User: The target is an mRNA interferase from an unclassified Brachybacterium.

Target sequence: MIRGSVWWIDFGDPFGSEPGYRRPGVVVSSDRFNASRISTLHIVPLTTSLGWSAAPGNVEIARGTAELPRDCVANVSQTHVVDRRRLDQRIGDLPMEIMSRIDAGLRLVFDL

Starting binder: SEEMERLRAERDELRRQLRERARRGPLTPAERAAVRERINRMRERVWAIPGDDGDGEELIDELYDLLRSIQ

Predicted complex (target, then binder):
Amino acid sequence: MIRGSVWWIDFGDPFGSEPGYRRPGVVVSSDRFNASRISTLHIVPLTTSLGWSAAPGNVEIARGTAELPRDCVANVSQTHVVDRRRLDQRIGDLPMEIMSRIDAGLRLVFDL
Amino acid sequence: SEEMERLRAERDELRRQLRERARRGPLTPAERAAVRERINRMRERVWAIPGDDGDGEELIDELYDLLRSIQ
């Protein structure tokens, strides 16, 4: 798994407001981390609920980007650890410009 | 589109089936797993339909709510 790759992910049954069920997500853990023997990855889920673009640090992603078929929002507030086995099918890779905006959002959310 | 109409028809049929099934008590674990898989695949199909009119997003949200209801 490469940082910035977009996958179909089965998040399972959500608890409360956590991400749930099958939806696309972006790998945000580093390539070095992802190449290790650690069984988990860090994911930013995508949502078609475009009102989420107003939340601090969130990033709009236009239809066609990374071969995504719909406009969506990378919701950095729901950055989530998942087991590698939850990643099912690769969709595409986000361009560096979009990843830079996701990076800024992650720095905001995590105060880094 | 024809695929969107098919998906809406599938959503309506599933809702009808679940209402009728609910009269006999909670879904079994196997039934729940099958329904969950069916809904997940319908959501993926809606995601794959290009559109900017909002109909797809509404159906994605309705199917999400349906998943929550059988959880």
């Amino acid at each position: 798994m490469i940082r910035g790759s977009v996958w179909w992910i089965d998040f399972g049954d959500p608890f409360g407001s956590e991400p749930g069920y099958r939806r696309p997500g972006v790998v945000v853990s580093s390539d070095r981390f992802n190449a290790s023997r650690i069984s988990t990855l860090h994911i930013v889920p995508l949502t078609t609920s475009l009102g989420w673009s107003a939340a601090p640090g969130n990033v709009e992603i236009a239809r066609g980007t990374a071969e995504l078929p719909r406009d969506c929002v990378a919701n950095v507030s729901q950055t989530h650890v998942v087991d590698r086995r939850r990643l099912d099918q690769r969709i595409g890779d986000l361009p560096m410009e979009i990843m830079s905006r996701i990076d800024a959002g992650l720095r905001l959310v995590f105060d880094l | 589109s024809e695929e969107m109409e098919r998906l809406r028809a599938e959503r309506d049929e599933l809702r009808r089936q679940l209402r009728e099934r609910a009269r006999r008590g909670p879904l079994t674990p196997a039934e729940r797993a099958a329904v969950r898989e069916r809904i997940n695949r319908m959501r993926e199909r809606v995601w794959a339909i290009p559109g900017d009119d909002g109909d797809g997003e509404e159906l994605i949200d309705e199917l999400y709510d349906l998943l929550r209801s059988i959880q």

Model: Every structure and effect on binding here is a prediction, with no measurement behind it.

User: If the binder's Glu44 to Lys and Gln71 to Asn are the only changes, does binding remain the same?

Model: No, predicted binding falls sharply. Glu44, on helix 2, rests against target Trp8 and forms a salt bridge with target Arg22. Gln71, at the tail, touches target Asp13 and hydrogen-bonds to the target's Tyr21 and Pro14 backbone. The variant cannot be placed reliably. Lysine plausibly repels Arg22, though the shorter asparagine may also cost something.

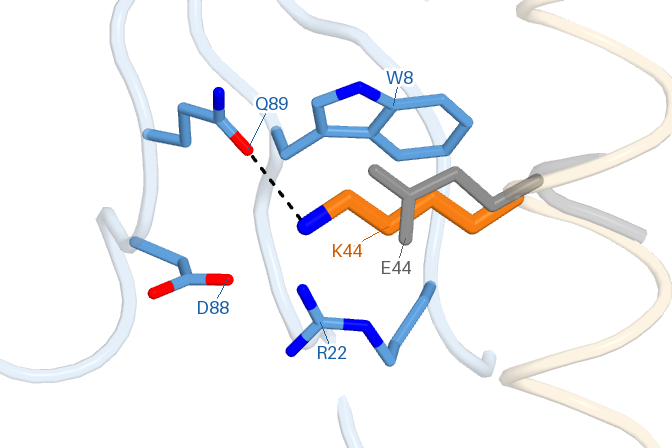
Glu44 to Lys, with the old side chain gray, the new one orange, and target Trp8, Arg22 and Asp88 blue. Each close-up shows one of several predicted models, with close polar atoms joined by dashes; the description keeps to bonds found in a majority of the models.

User: Give me a call on Trp47 to Tyr with Leu67 to Val: keep, cut, or indifferent?

Model: Cut; modelled binding worsens greatly. Trp47, on helix 2, nestles among target Trp8, Pro24, Thr48, Arg70 and Cys72, while Leu67, on helix 3, lies against target Tyr21. No dependable complex emerges. Both replacements are smaller and may leave gaps, but their effects cannot be separated.

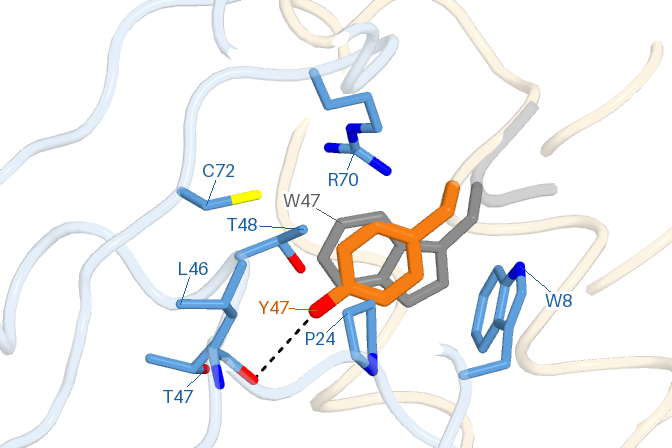
Trp47 to Tyr among target Trp8, Pro24, Thr48, Arg70 and Cys72.

User: With Glu57 to Lys, is binding tightened or loosened?

Model: Loosened, by the look of the prediction. Glu57, on helix 3, touches target Thr48 and pairs with the positive charge of target Arg70. Lysine's placement is uncertain, but reversing the charge probably turns that attraction into repulsion. The starting design remains the running best.

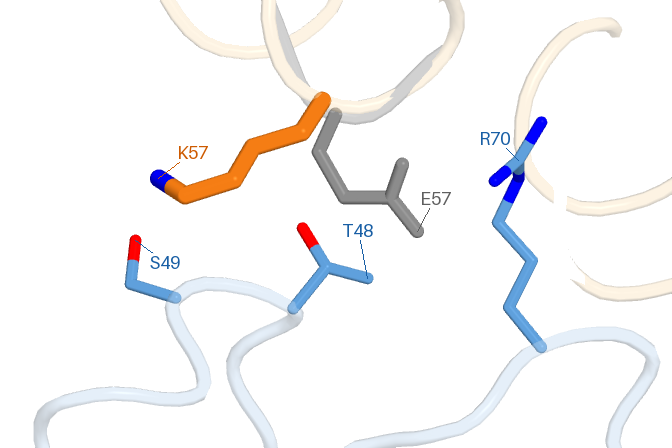
Glu57 to Lys, overlaid on the earlier pose, near target Thr48 and Arg70.

User: Does the design with Asn40 to Asp and Arg43 to Met still hold onto the target as well?

Model: Yes, and it is predicted to hold even better. Both original helix 2 residues hydrogen-bond to the backbone of target Arg22, but Arg43 also sits near the like-charged target Arg23. Afterwards, Asp40 still leans on Arg22 and Met43 only grazes it. Binder Tyr64 now bonds to that backbone and meets Arg23, although the binder loses some packing against target Cys72 and Pro14.

Less positive charge beside these arginines is a plausible benefit, though neither swap is tested alone. Both carry forward into the running best.

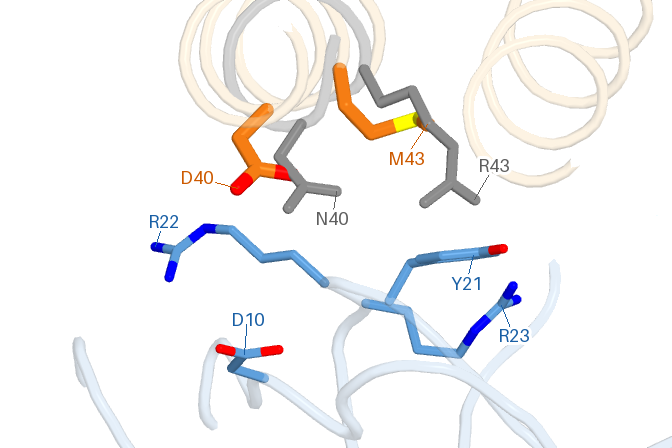
Asn40 to Asp and Arg43 to Met beside target Asp10, Arg22 and Arg23.

User: Is the Arg36 to Lys design a stronger binder?

Model: No, it is expected to bind about as well. On helix 2, Arg36's salt bridge to target Asp13 gives way to one from Lys36 to target Asp10, which also ends up near the binder's negative Asp40. Either positive side chain seems to suit this acidic patch. Arg36 stays.

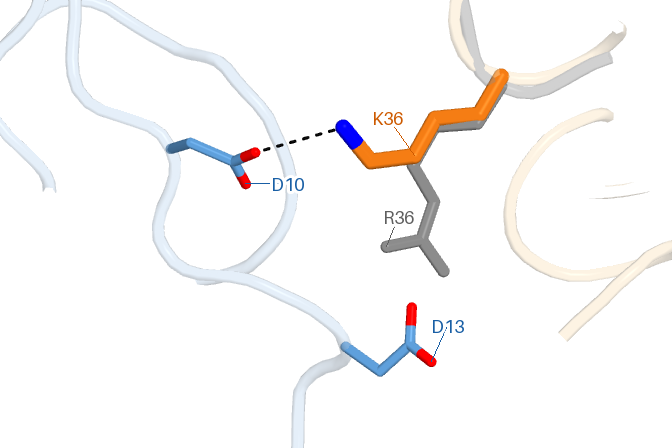
Arg36 to Lys near target Asp10 and Asp13.

User: If Trp47 to Arg and Pro50 to Tyr are the only differences from the running best, is binding unchanged?

Model: No, computed binding drops steeply. Trp47 fits against target Trp8, Pro24 and Thr48, whereas the loop residue Pro50 only brushes target Arg63 and Pro69. The new contacts are unresolved. A flexible, charged arginine is probably a poor substitute for a broad ring, and losing proline could also loosen the loop.

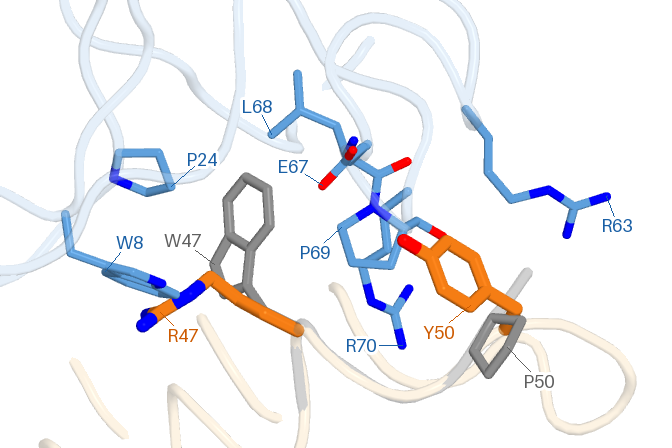
Trp47 to Arg and Pro50 to Tyr, overlaid on the earlier pose, with target Trp8, Pro24, Arg63 and Pro69.

User: Keep, cut, or indifferent on Leu67 to Ile with Arg68 to His?

Model: Cut; predicted binding is far worse. Both helix 3 residues press against target Tyr21, and Arg68's backbone hydrogen-bonds to it. Isoleucine branches closer to the backbone and histidine has less reach, so the fit around that ring may suffer. There is no trustworthy bound structure to confirm this.

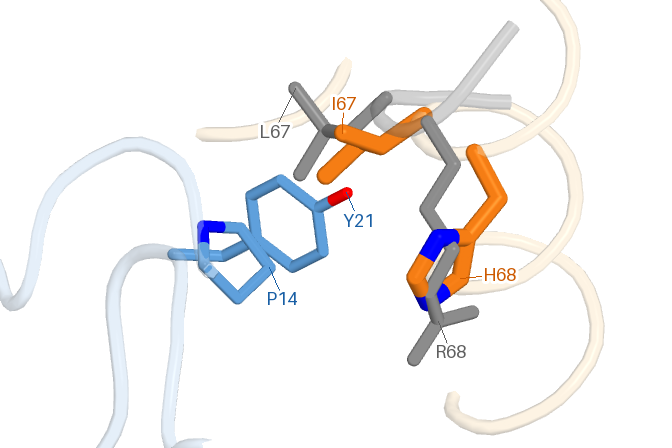
Leu67 to Ile and Arg68 to His beside target Pro14 and Tyr21.

User: Do Glu44 to Asp and Trp47 to Leu tighten or loosen binding?

Model: They loosen it greatly in the prediction. The original residues both touch target Trp8, and Glu44 bridges to target Arg22. The variant finds no convincing position. Aspartate keeps the charge but may fall short of Arg22, while leucine stays hydrophobic but offers much less surface than tryptophan.

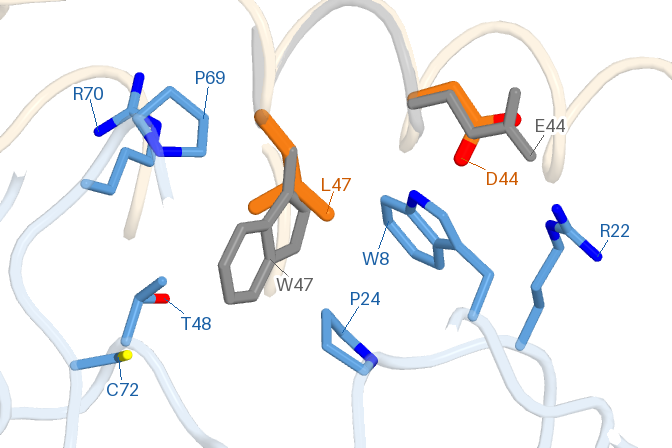
Glu44 to Asp and Trp47 to Leu, overlaid on the earlier pose, with target Trp8, Arg22 and Pro24.

User: With Asp52 to Asn and Glu57 to Asp, does the binder hold on as well as before?

Model: Yes, about as well, as modelled. In the loop, Asp52 has no lasting partner and Asn52 merely skims target Arg63. Position 57 trades contact with target Thr48 for a salt bridge to target Arg70. Given the earlier lysine result, charge seems to matter more than length there. Neither swap is kept.

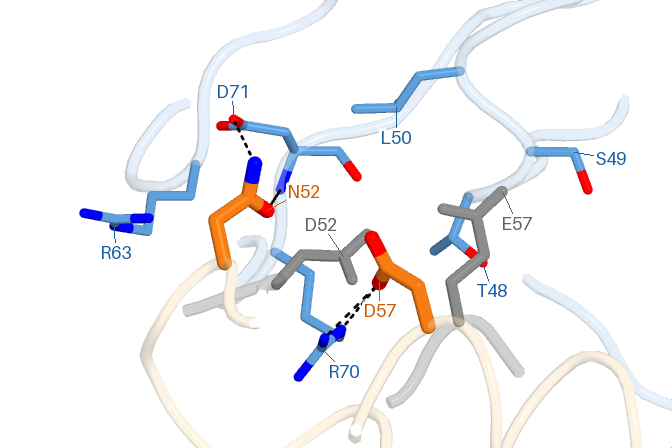
Asp52 to Asn and Glu57 to Asp near target Thr48, Arg63 and Arg70.

User: Does Trp47 to Phe with Gly51 to Gln make a stronger binder?

Model: No, a much weaker one is predicted. Phenylalanine is aromatic but may be too small to span target Trp8, Pro24 and Thr48 as tryptophan does. Gly51 lies lightly against target Arg63, Pro69 and Arg70, and its flexibility could help the loop turn. With no reliable placement, either explanation remains open.

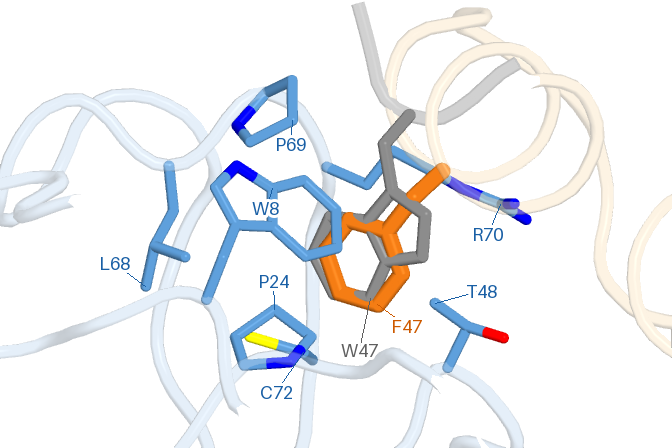
Trp47 to Phe among target Trp8, Pro24 and Thr48.

User: Would binding stay the same with just Glu44 to Arg and Tyr64 to Leu?

Model: No, it is expected to decrease a great deal. Glu44 pairs with target Arg22, while Tyr64, on helix 3, bonds to that residue's backbone and lies against target Tyr21 and Arg23. The new arrangement is uncertain, but arginine would bring a like charge toward Arg22, and leucine's side chain cannot hydrogen-bond.

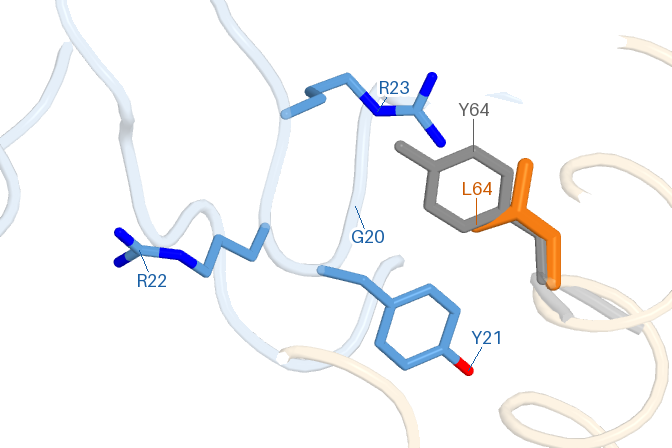
Tyr64 to Leu, overlaid on the earlier pose, beside target Tyr21, Arg22 and Arg23.

User: What is the call on Ile49 to Leu with Ile60 to Glu: keep, cut, or indifferent?

Model: Cut; computed binding worsens. Loop position 49 retains its backbone hydrogen bond to target Arg70. On helix 3, Glu60 touches target Thr48 as isoleucine does and adds hydrogen bonds to it. Binder Trp47 gains packing, while binder Val46 loses its backbone bond to Arg70. These contacts do not readily explain the decline; partly burying a charge might be the cost.

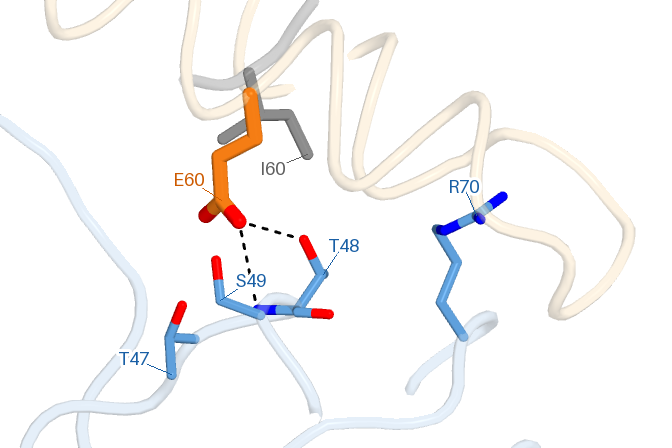
Ile60 to Glu near target Thr47, Thr48 and Arg70.

User: With Ala48 to Val and Tyr64 to Ala, is binding tighter or looser?

Model: Far looser, going by the prediction. Ala48, at the end of helix 2, hardly reaches target Pro69. Alanine at 64 removes the ring and hydroxyl that engage the target from Tyr21 to Arg23. That seems the likelier cause, but the complex is unresolved, and valine may also strain the helix.

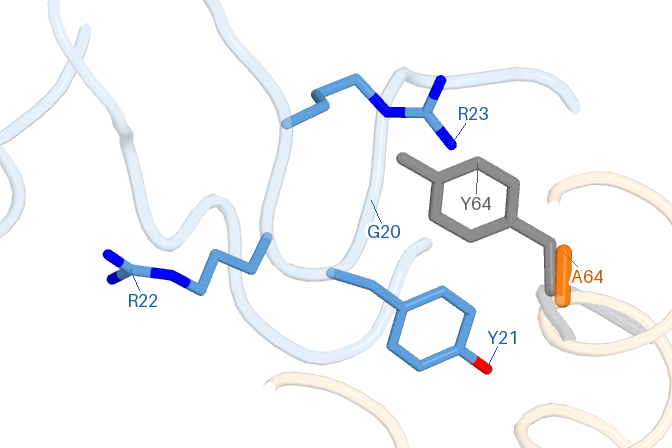
Tyr64 to Ala, overlaid on the earlier pose, beside target Tyr21, Arg22 and Arg23.

User: Does the design with Val46 to Glu and Ala48 to Tyr hold on as well as the running best?

Model: Yes, and better still in the model. Val46, on helix 2, holds target Arg70 through a backbone hydrogen bond; Glu46 keeps this and adds a salt bridge. Tyr48 settles onto target Pro69. Binder Glu44 and Trp47 pack more extensively, while binder Ile49 loses its bond to Arg70 and binder Ile60 leaves target Thr48. Either swap could be helping, and both enter the running best.

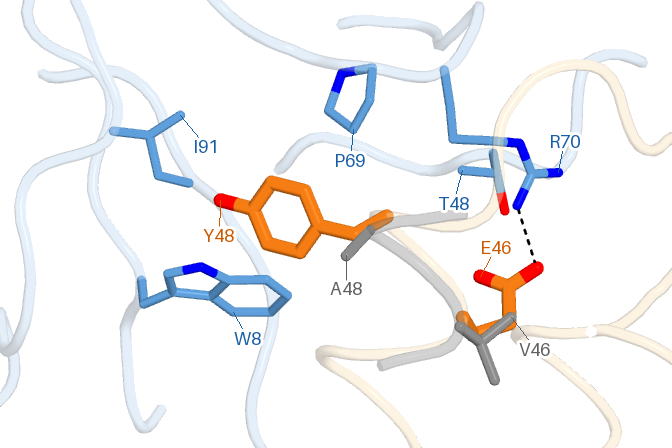
Val46 to Glu and Ala48 to Tyr near target Trp8, Pro69 and Arg70.

User: Is the Tyr48 to Ala design a stronger binder?

Model: Yes, it is predicted to be stronger, and it becomes the running best. Alanine gives up most of the contact with target Pro69, so the contacts do not explain the gain, though alanine's preference for helices might. The reversal also isolates Val46 to Glu as the helpful swap in the previous pair.

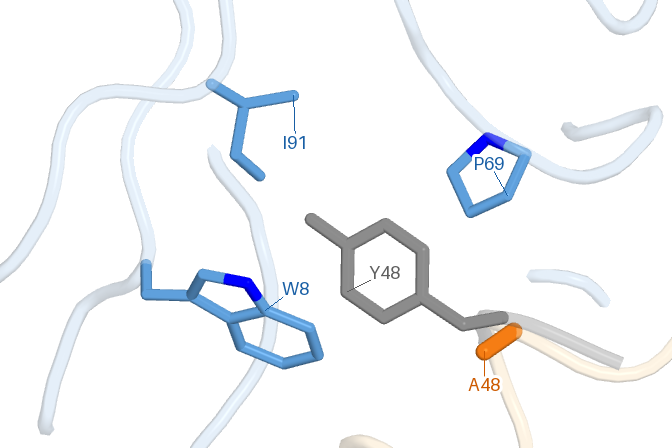
Tyr48 to Ala beside target Trp8, Pro69 and Ile91.

User: If only Glu46 to Leu and Ile49 to Ala are applied, does binding remain the same?

Model: No, modelled binding decreases sharply. Binder Leu46 keeps the backbone bond to target Arg70 but cannot form the salt bridge, and position 49 makes only glancing contact either way. The binder shifts: its Met43 leaves target Trp8, and its Trp47 loses target Leu46 and Thr47. New salt bridges, from binder Arg36 to target Asp13 and binder Glu57 to Arg70, apparently do not compensate. The lost charge probably matters, though shrinking Ile49 may too.

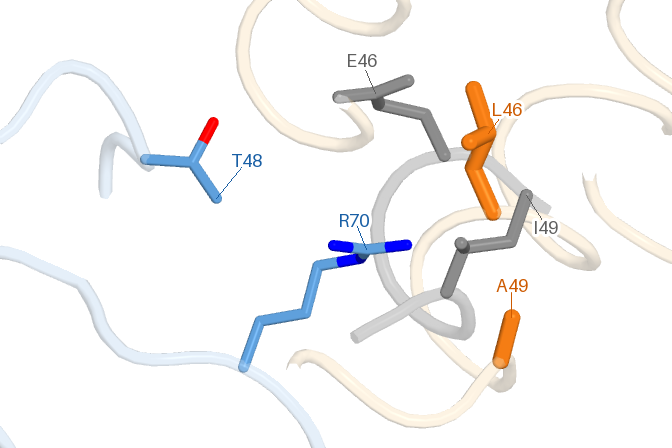
Glu46 to Leu and Ile49 to Ala near target Thr48 and Arg70.

User: Which design is best overall?

Model: The one carrying Asn40 to Asp, Arg43 to Met and Val46 to Glu. It is predicted to bind far better than the start, with a confidently modelled interface.

Final binder: SEEMERLRAERDELRRQLRERARRGPLTPAERAAVRERIDRMMEREWAIPGDDGDGEELIDELYDLLRSIQ

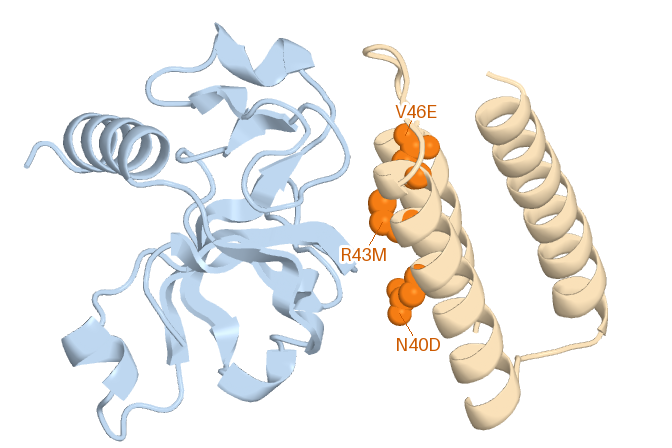
The final complex, with the target pale blue, the binder pale orange, and side chains that differ from the start as orange spheres.

User: What does this target want from a binder?

Model: The predictions favor a large aromatic anchor flanked by acidic residues. Binder Trp47 sits among target Trp8, Pro24, Leu46, Leu68 and Cys72, with binder Met43 also against Trp8. Around it, the binder's Glu44 pairs with target Arg22, its Glu46 with target Arg70, and its Glu57 and Asp61 with target Arg23. Binder Asp40 also rests on Arg22. Aspartate appears acceptable at binder position 57, and either arginine or lysine at 36, facing target Asp10.

They also favor keeping helix 3's Tyr64, Leu67 and Arg68 along the target stretch from Asp13 to Tyr21. They disfavor positive charges facing the target's arginines, tyrosine at binder position 48, and replacing binder Glu44, Trp47 or Tyr64, although those three are only ever changed alongside another swap. Extra contacts alone do not ensure better predicted binding.